Antibody Fv variants against a Clostridium XkdX family protein

The site on this XkdX family protein from Clostridium posed a problem of mixed chemistry. Its helices and adjoining loops set lysines, glutamates and asparagines close beside leucines and tyrosines, so an antibody had to cover nonpolar surface without stranding the polar groups in between. All structures and binding changes described here were computed, not measured.

Target sequence: MTKILENLINNKYYSTKEEVEQKLNVFFAFNVLTQEEYTKLMQLVEEKYKESVVEDNKQEEATA

Starting Fv: VH: EVQLVQSGAEVKKPGESLKISCKGSGYNFTSSFIGWVRQMPGKGLEWMGIIYILENGIRYSPSFQGQVTISADKSITTAYLQWSSLKASDTAMYYCARIDVEKDLLAFDLWGQGTLVTVSS VL: DIVMTQTPLSSPVTLGQPASISCRSSQSLVSDFGYTYLSWLQQRPGQPPRLLIYEASDRFSGVPDRFSGSGAGTDFTLKISRVEAEDVGVYYCMQTNKVPYTFGGGTKVEIK

Predicted structure:
Amino acid sequence: MTKILENLINNKYYSTKEEVEQKLNVFFAFNVLTQEEYTKLMQLVEEKYKESVVEDNKQEEATA
Amino acid sequence: EVQLVQSGAEVKKPGESLKISCKGSGYNFTSSFIGWVRQMPGKGLEWMGIIYILENGIRYSPSFQGQVTISADKSITTAYLQWSSLKASDTAMYYCARIDVEKDLLAFDLWGQGTLVTVSS
Amino acid sequence: DIVMTQTPLSSPVTLGQPASISCRSSQSLVSDFGYTYLSWLQQRPGQPPRLLIYEASDRFSGVPDRFSGSGAGTDFTLKISRVEAEDVGVYYCMQTNKVPYTFGGGTKVEIK
């Protein structure tokens, strides 16, 4: 499950951060993900959804 | 038995619409992706797009965005590839292929037999 | 888009001899979690493609052990240790790391 979810997160199949977090929470609650897998995937979500926003803002400021 | 069965060959004229199908059986269709691949006569494989069945998440190759529509019907375990107006250049073999979520294997491990589409005046 | 470049275009091989097919990607195929999303497909004449190798080096179920994959990052190789008549066909590398997923141009293996 981890490889599939990594790919979905990295390729933005989910439109919002909240949507992907809800999916991960459901998978963890139903024992589809181990605690270690859940933690790694949640960290990836934080990086990819927040990192994208931060990178865009830095680029806009640099090109002003 | 685990298989993807595609609809039969089509002979069409330019400007006609077409919807071809890919029925999955023997596995959890909802927990899978179905990708569509074009092979023009004598040419290589081209990825057209993919649908994540469970979430109805659709991604297209830029070369095919706006040219085709990918969809699925979970109740009959069938994915579709659709044109609103065929061109002669759409003459090709079209394959569907699966990524199985339960295997956690990000590769196309099951392929349909192909649907030959011929578009000629 | 990740461009996949295969060489050679054609590989005529004497029956029972080895064949080697190269695939190069324009970007690394290693994911954030360290997985390599490179697969090899075989298309026999008149047939749909079938999966041979996934994650660069793992043989898919039912694939003979004369097929092996190797490589990392951007450079990958498919080897057939002893080519048999049934191995005639076109071989494709494919990446599933980033959308749009992309294929190499294909390598035709034939008996000379």

HC and LC mark residues of the antibody's heavy and light chains, numbered sequentially along each chain, and residues without a prefix are the target's. Each variant was built on the incumbent, the best design up to that point, and compared with it.

LC F33->H, in CDR-L1, lowered predicted affinity. The phenylalanine had lain against T2, E6, K40, L41 and L44, bridging two helical segments. With histidine the complex could not be modelled reliably, but a smaller, more polar ring probably suited this leucine-containing patch less well.

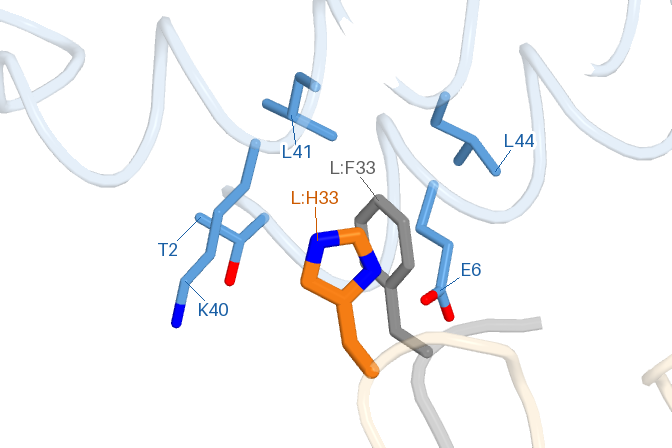
LC F33->H beside T2, E6, K40, L41 and L44, with the old side chain gray, the new one orange and target residues blue. Throughout, dashed lines are the polar contacts of just the one model drawn; the description keeps to bonds found in a majority of the models.

LC Y37->R together with LC E55->D gave a weaker predicted binder. The CDR-L1 tyrosine had hydrogen-bonded to E6 and the K3 backbone, while the CDR-L2 glutamate formed a salt bridge with K3. Arginine may have repelled that lysine, or aspartate fallen short of it, but no dependable structure emerged and the effects could not be separated.

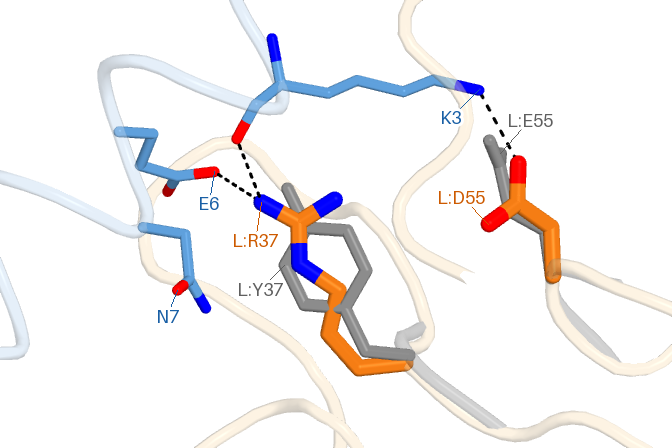
LC Y37->R and LC E55->D near K3, E6 and N7.

With HC D104->F and LC Y101->Q, predicted affinity fell sharply. The CDR-H3 aspartate had hydrogen-bonded to the backbone from M1 through I4, as suits a carboxylate at the start of a helix, and the CDR-L3 tyrosine to N7 and Y13. Phenylalanine cannot cap a helix that way, and glutamine has less reach than tyrosine. Either could have mattered, and the binding geometry was left uncertain.

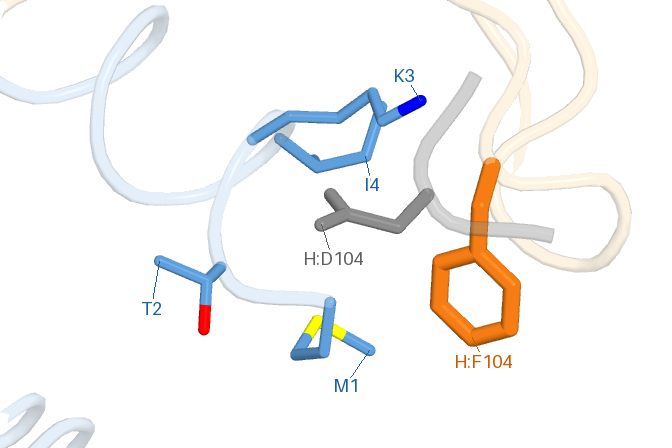
HC D104->F with M1, T2, K3 and I4.

LC F33->Q was expected to bind more weakly than the incumbent, still the starting design. As with histidine, no trustworthy arrangement was found. A flexible amide presumably made a poor replacement for the phenyl ring against L41 and L44.

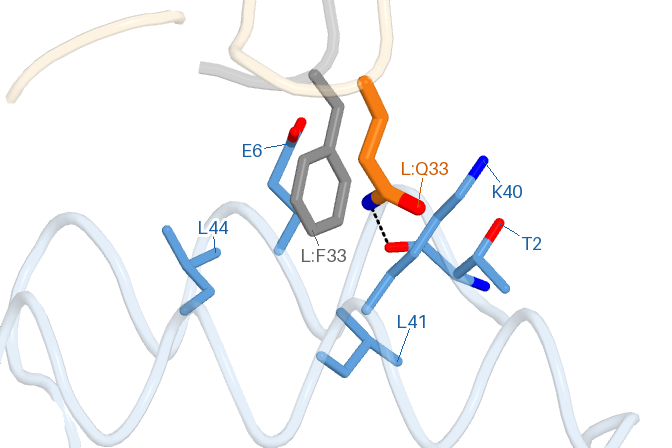
LC F33->Q among T2, E6, K40, L41 and L44.

HC E55->D, in CDR-H2, raised predicted affinity and was carried forward. The glutamate had rested against K23 and formed a salt bridge with it. Aspartate kept the bridge and added a hydrogen bond to Y14, suggesting that the shorter side chain held its carboxylate where it could serve both partners.

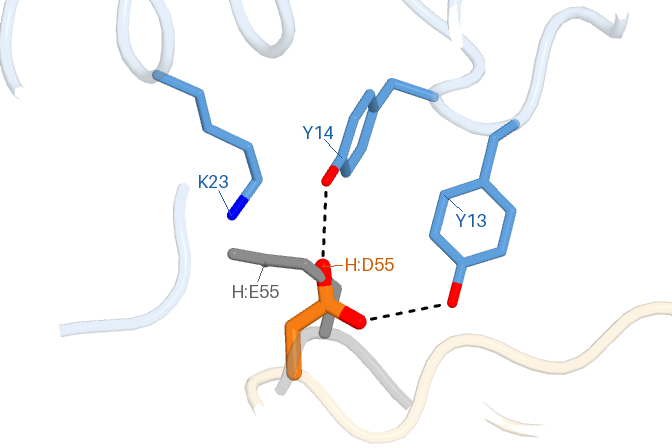
HC E55->D with Y13, Y14 and K23.

LC N97->I, in CDR-L3, left predicted affinity about level and was not kept. This position had bonded to N7 and N11 through its backbone, which may explain the tolerance for a different side chain. The N11 bond survived, the N7 bond went, and LC D32 came close to the like-charged E6, with no clear net cost.

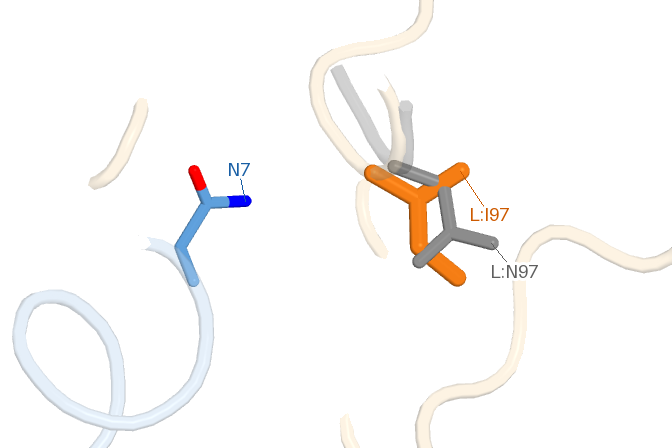
LC N97->I beside N7.

With LC D32->L, in CDR-L1, predicted affinity fell. The aspartate had touched L44 and paired with K48, although it also sat near the acidic E47. Leucine retained only the backbone hydrogen bond to E6, and neighbouring LC F33 lost its own contact with L44. The larger side chain seems to have unsettled the loop's fit against that helix.

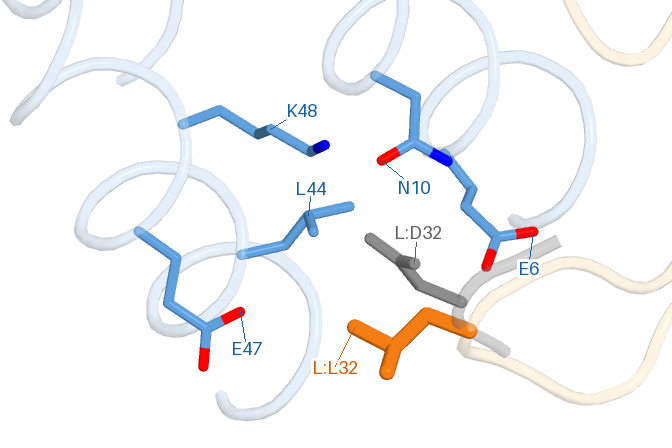
LC D32->L with E6, N10, L44, E47 and K48.

LC V99->L, in CDR-L3, produced a large rise in predicted affinity, and this variant became the incumbent. Both residues lay against N11 and made a backbone hydrogen bond to it, so the contacts did not explain the gain. Leucine's extra reach may have filled the space toward Y13 more snugly.

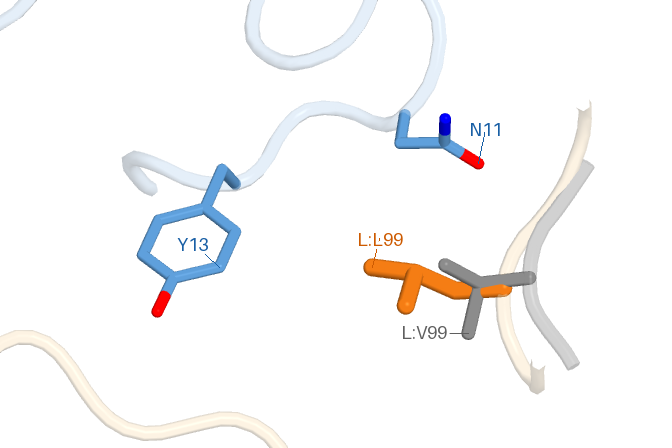
LC V99->L next to N11 and Y13.

LC K98->E made no appreciable difference to predicted binding, and the incumbent stood. Lysine and glutamate each merely grazed N11, although HC Y52 lost contact with Y13 in the variant. This CDR-L3 side chain was probably too peripheral for its charge to count.

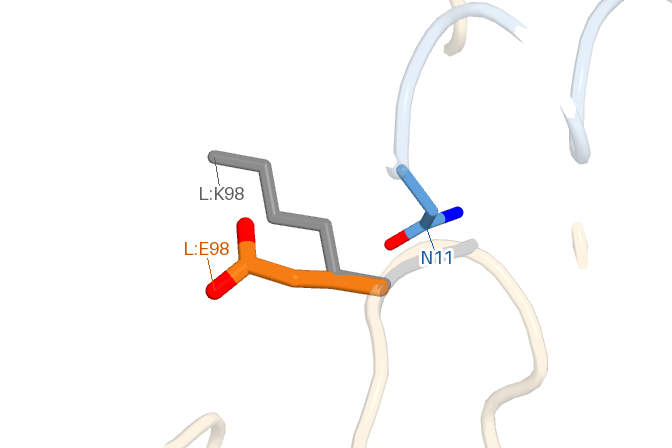
LC K98->E beside N11.

HC G57->F, in CDR-H2, yielded a weaker predicted binder. Glycine's backbone hydrogen bond to Y13 gave way to ring contacts with Y13 and Y14. Around it, HC Y52 exchanged its hold on Y13 for L8, HC D55 no longer lay against Y14, and LC L99 and LC Y101 gained contacts with Y13. Accommodating the bulky ring may have cost more than it returned.

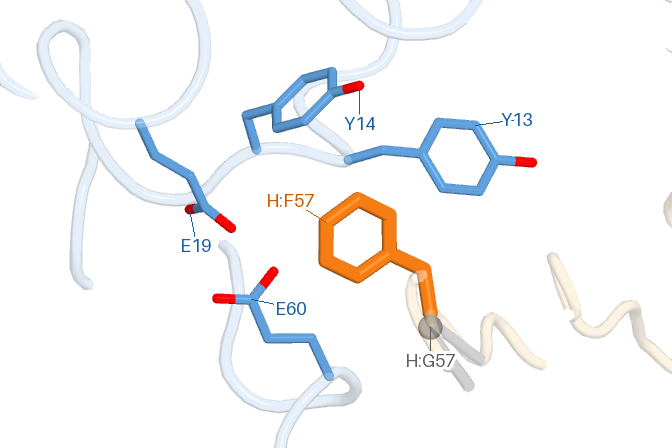
HC G57->F with Y13, Y14, E19 and E60, the old binder superimposed on the new pose.

LC S31->D reduced predicted affinity. The CDR-L1 serine had hydrogen-bonded to E6, whereas aspartate put a negative charge beside it, and the backbone bond from LC D32 to E6 also disappeared. Contacts shifted around Y13 and N7 too, but repulsion in place of a hydrogen bond was the simplest reading.

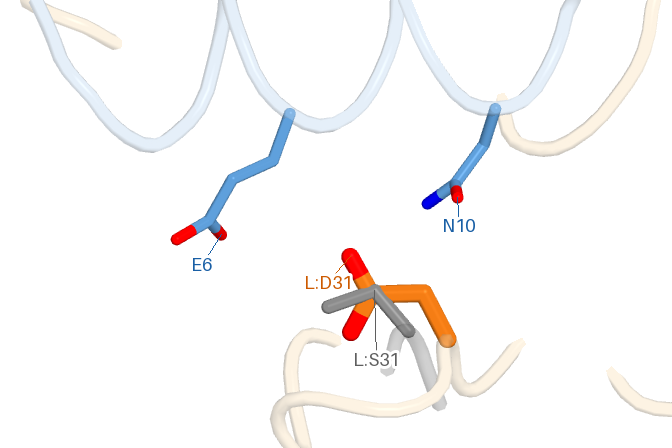
LC S31->D near E6 and N10.

LC D32->V was expected to bind about as well as the incumbent and was not retained. Valine gave up the K48 salt bridge and removed the like charge near E47, while preserving the E6 backbone bond and the L44 contact. Since leucine had lost both K48 and L44, the fit against L44 looked more important than the charge.

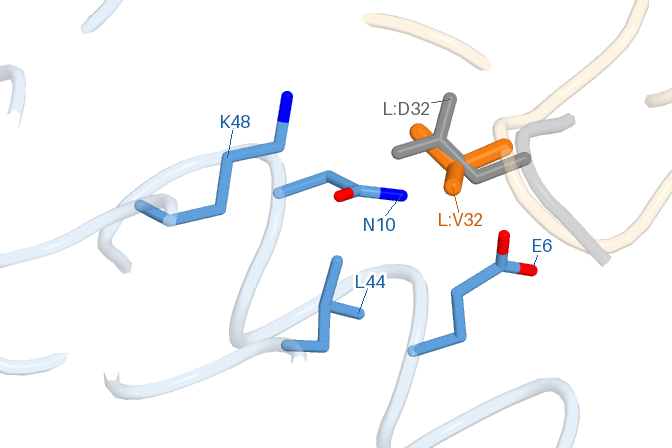
LC D32->V with E6, N10, L44 and K48.

Combining HC L106->Y with LC F33->D gave a far weaker predicted binder. The CDR-H3 leucine had nestled against I4 and N7, and the phenylalanine had covered the patch around L41 and L44. The variant could not be placed on the target with any certainty, so crowding by tyrosine and a misplaced charge from aspartate both remained possible causes.

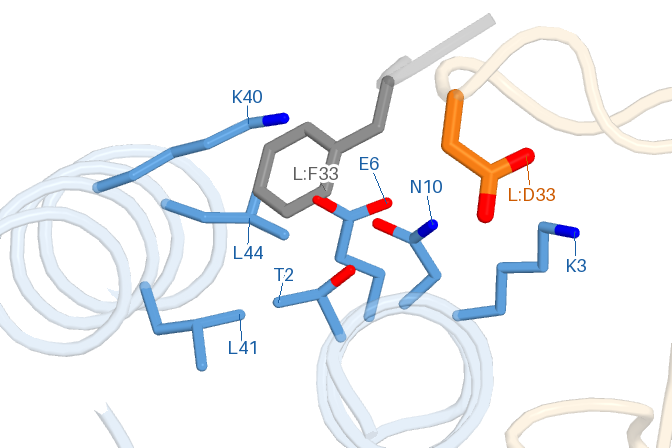
LC F33->D with T2, K3, E6, N10, K40, L41 and L44.

When HC S31->M and HC G57->L were made together, predicted affinity rose, and both substitutions entered the incumbent. In CDR-H1, the serine had made no steady contact and methionine only brushed M1. The leucine traded glycine's backbone bond to Y13 for side-chain contact with Y13 and Y14. HC I50 and LC L99 also closed on Y13, while HC Y52 shifted from Y13 to L8 and LC N97 lost its bond to N7. Unlike phenylalanine, leucine left HC D55 against Y14, which made it the likelier contributor, though neither substitution was tested alone.

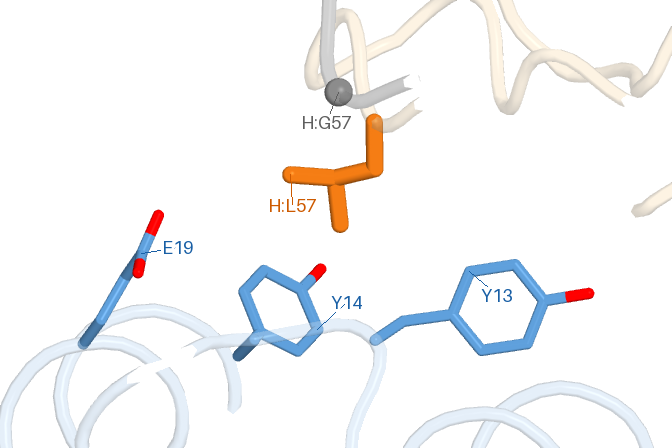
HC G57->L beside Y13, Y14 and E19.

LC F33->D on its own lowered predicted affinity. Of the ring's partners, aspartate touched only E6, a like charge. LC S31 and LC D32 lost their hydrogen bonds to E6, and LC D32 left L44, although LC N97 regained its bond to N7. Taken with histidine and glutamine, this pointed to a need for nonpolar bulk here.

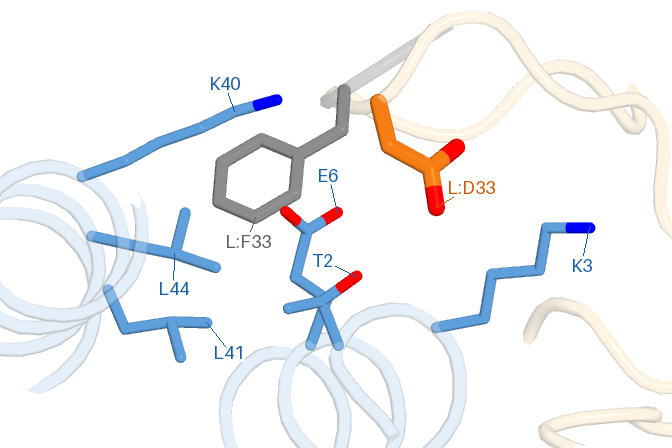
LC F33->D among T2, K3, E6, K40, L41 and L44.

After HC R59->N in CDR-H2, predicted affinity was essentially unchanged, so arginine stayed. It had lain along Y13 and hydrogen-bonded to the backbone of K12 and Y13, whereas asparagine scarcely reached Y13. The contacts did not explain why that loss cost so little.

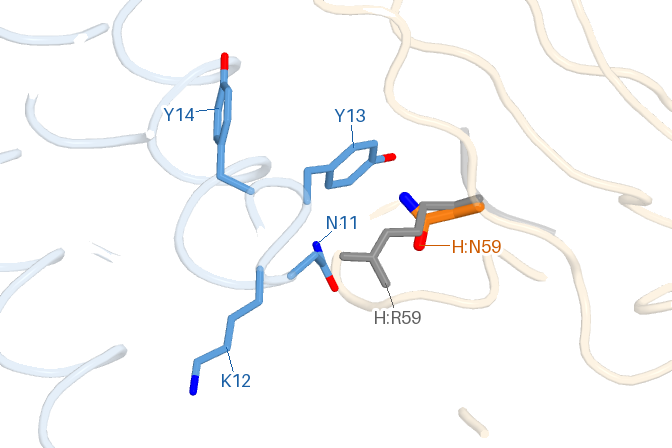
HC R59->N near N11, K12, Y13 and Y14.

The best design overall carried HC S31->M, HC E55->D, HC G57->L and LC V99->L. It was expected to be a far stronger binder than the starting Fv, and its interface was modelled with confidence.

Final Fv: VH: EVQLVQSGAEVKKPGESLKISCKGSGYNFTMSFIGWVRQMPGKGLEWMGIIYILDNLIRYSPSFQGQVTISADKSITTAYLQWSSLKASDTAMYYCARIDVEKDLLAFDLWGQGTLVTVSS VL: DIVMTQTPLSSPVTLGQPASISCRSSQSLVSDFGYTYLSWLQQRPGQPPRLLIYEASDRFSGVPDRFSGSGAGTDFTLKISRVEAEDVGVYYCMQTNKLPYTFGGGTKVEIK

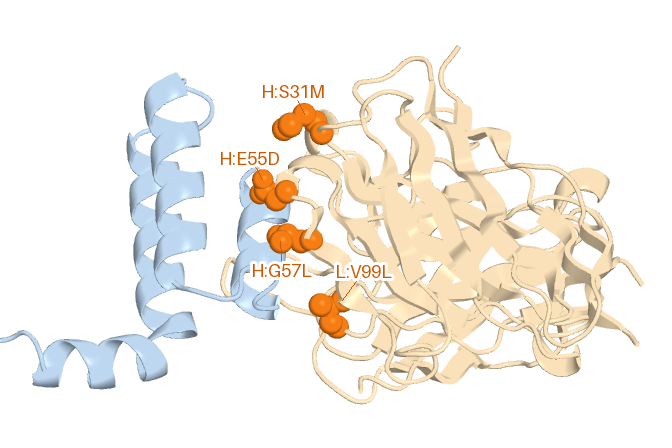
The whole final complex, with the target pale blue, the binder pale orange and side chains that differ from the start as orange spheres.

Around N11, Y13 and Y14, the predictions favored medium-sized aliphatic side chains with a short acid alongside. LC L99 had the clearest support, followed by HC D55 linking Y14 to K23, while HC L57 was favored only in company with HC M31. On the helical face they favored the nonpolar ring of LC F33 over L41 and L44, a small hydrogen-bond donor such as LC S31 beside E6, and a compact residue at LC position 32 that preserved contact with L44.

They also favored keeping the HC D104 carboxylate at the start of the first helix, HC L106 against I4, LC Y37 and LC E55 around K3, and LC Y101 between N7 and Y13, although these were changed only in pairs. LC positions 97 and 98 and HC position 59 tolerated the substitutions tried. The things to avoid, on these predictions, were added negative charge beside E6, polar replacements for LC F33, leucine at LC position 32 and a phenyl ring at HC position 57.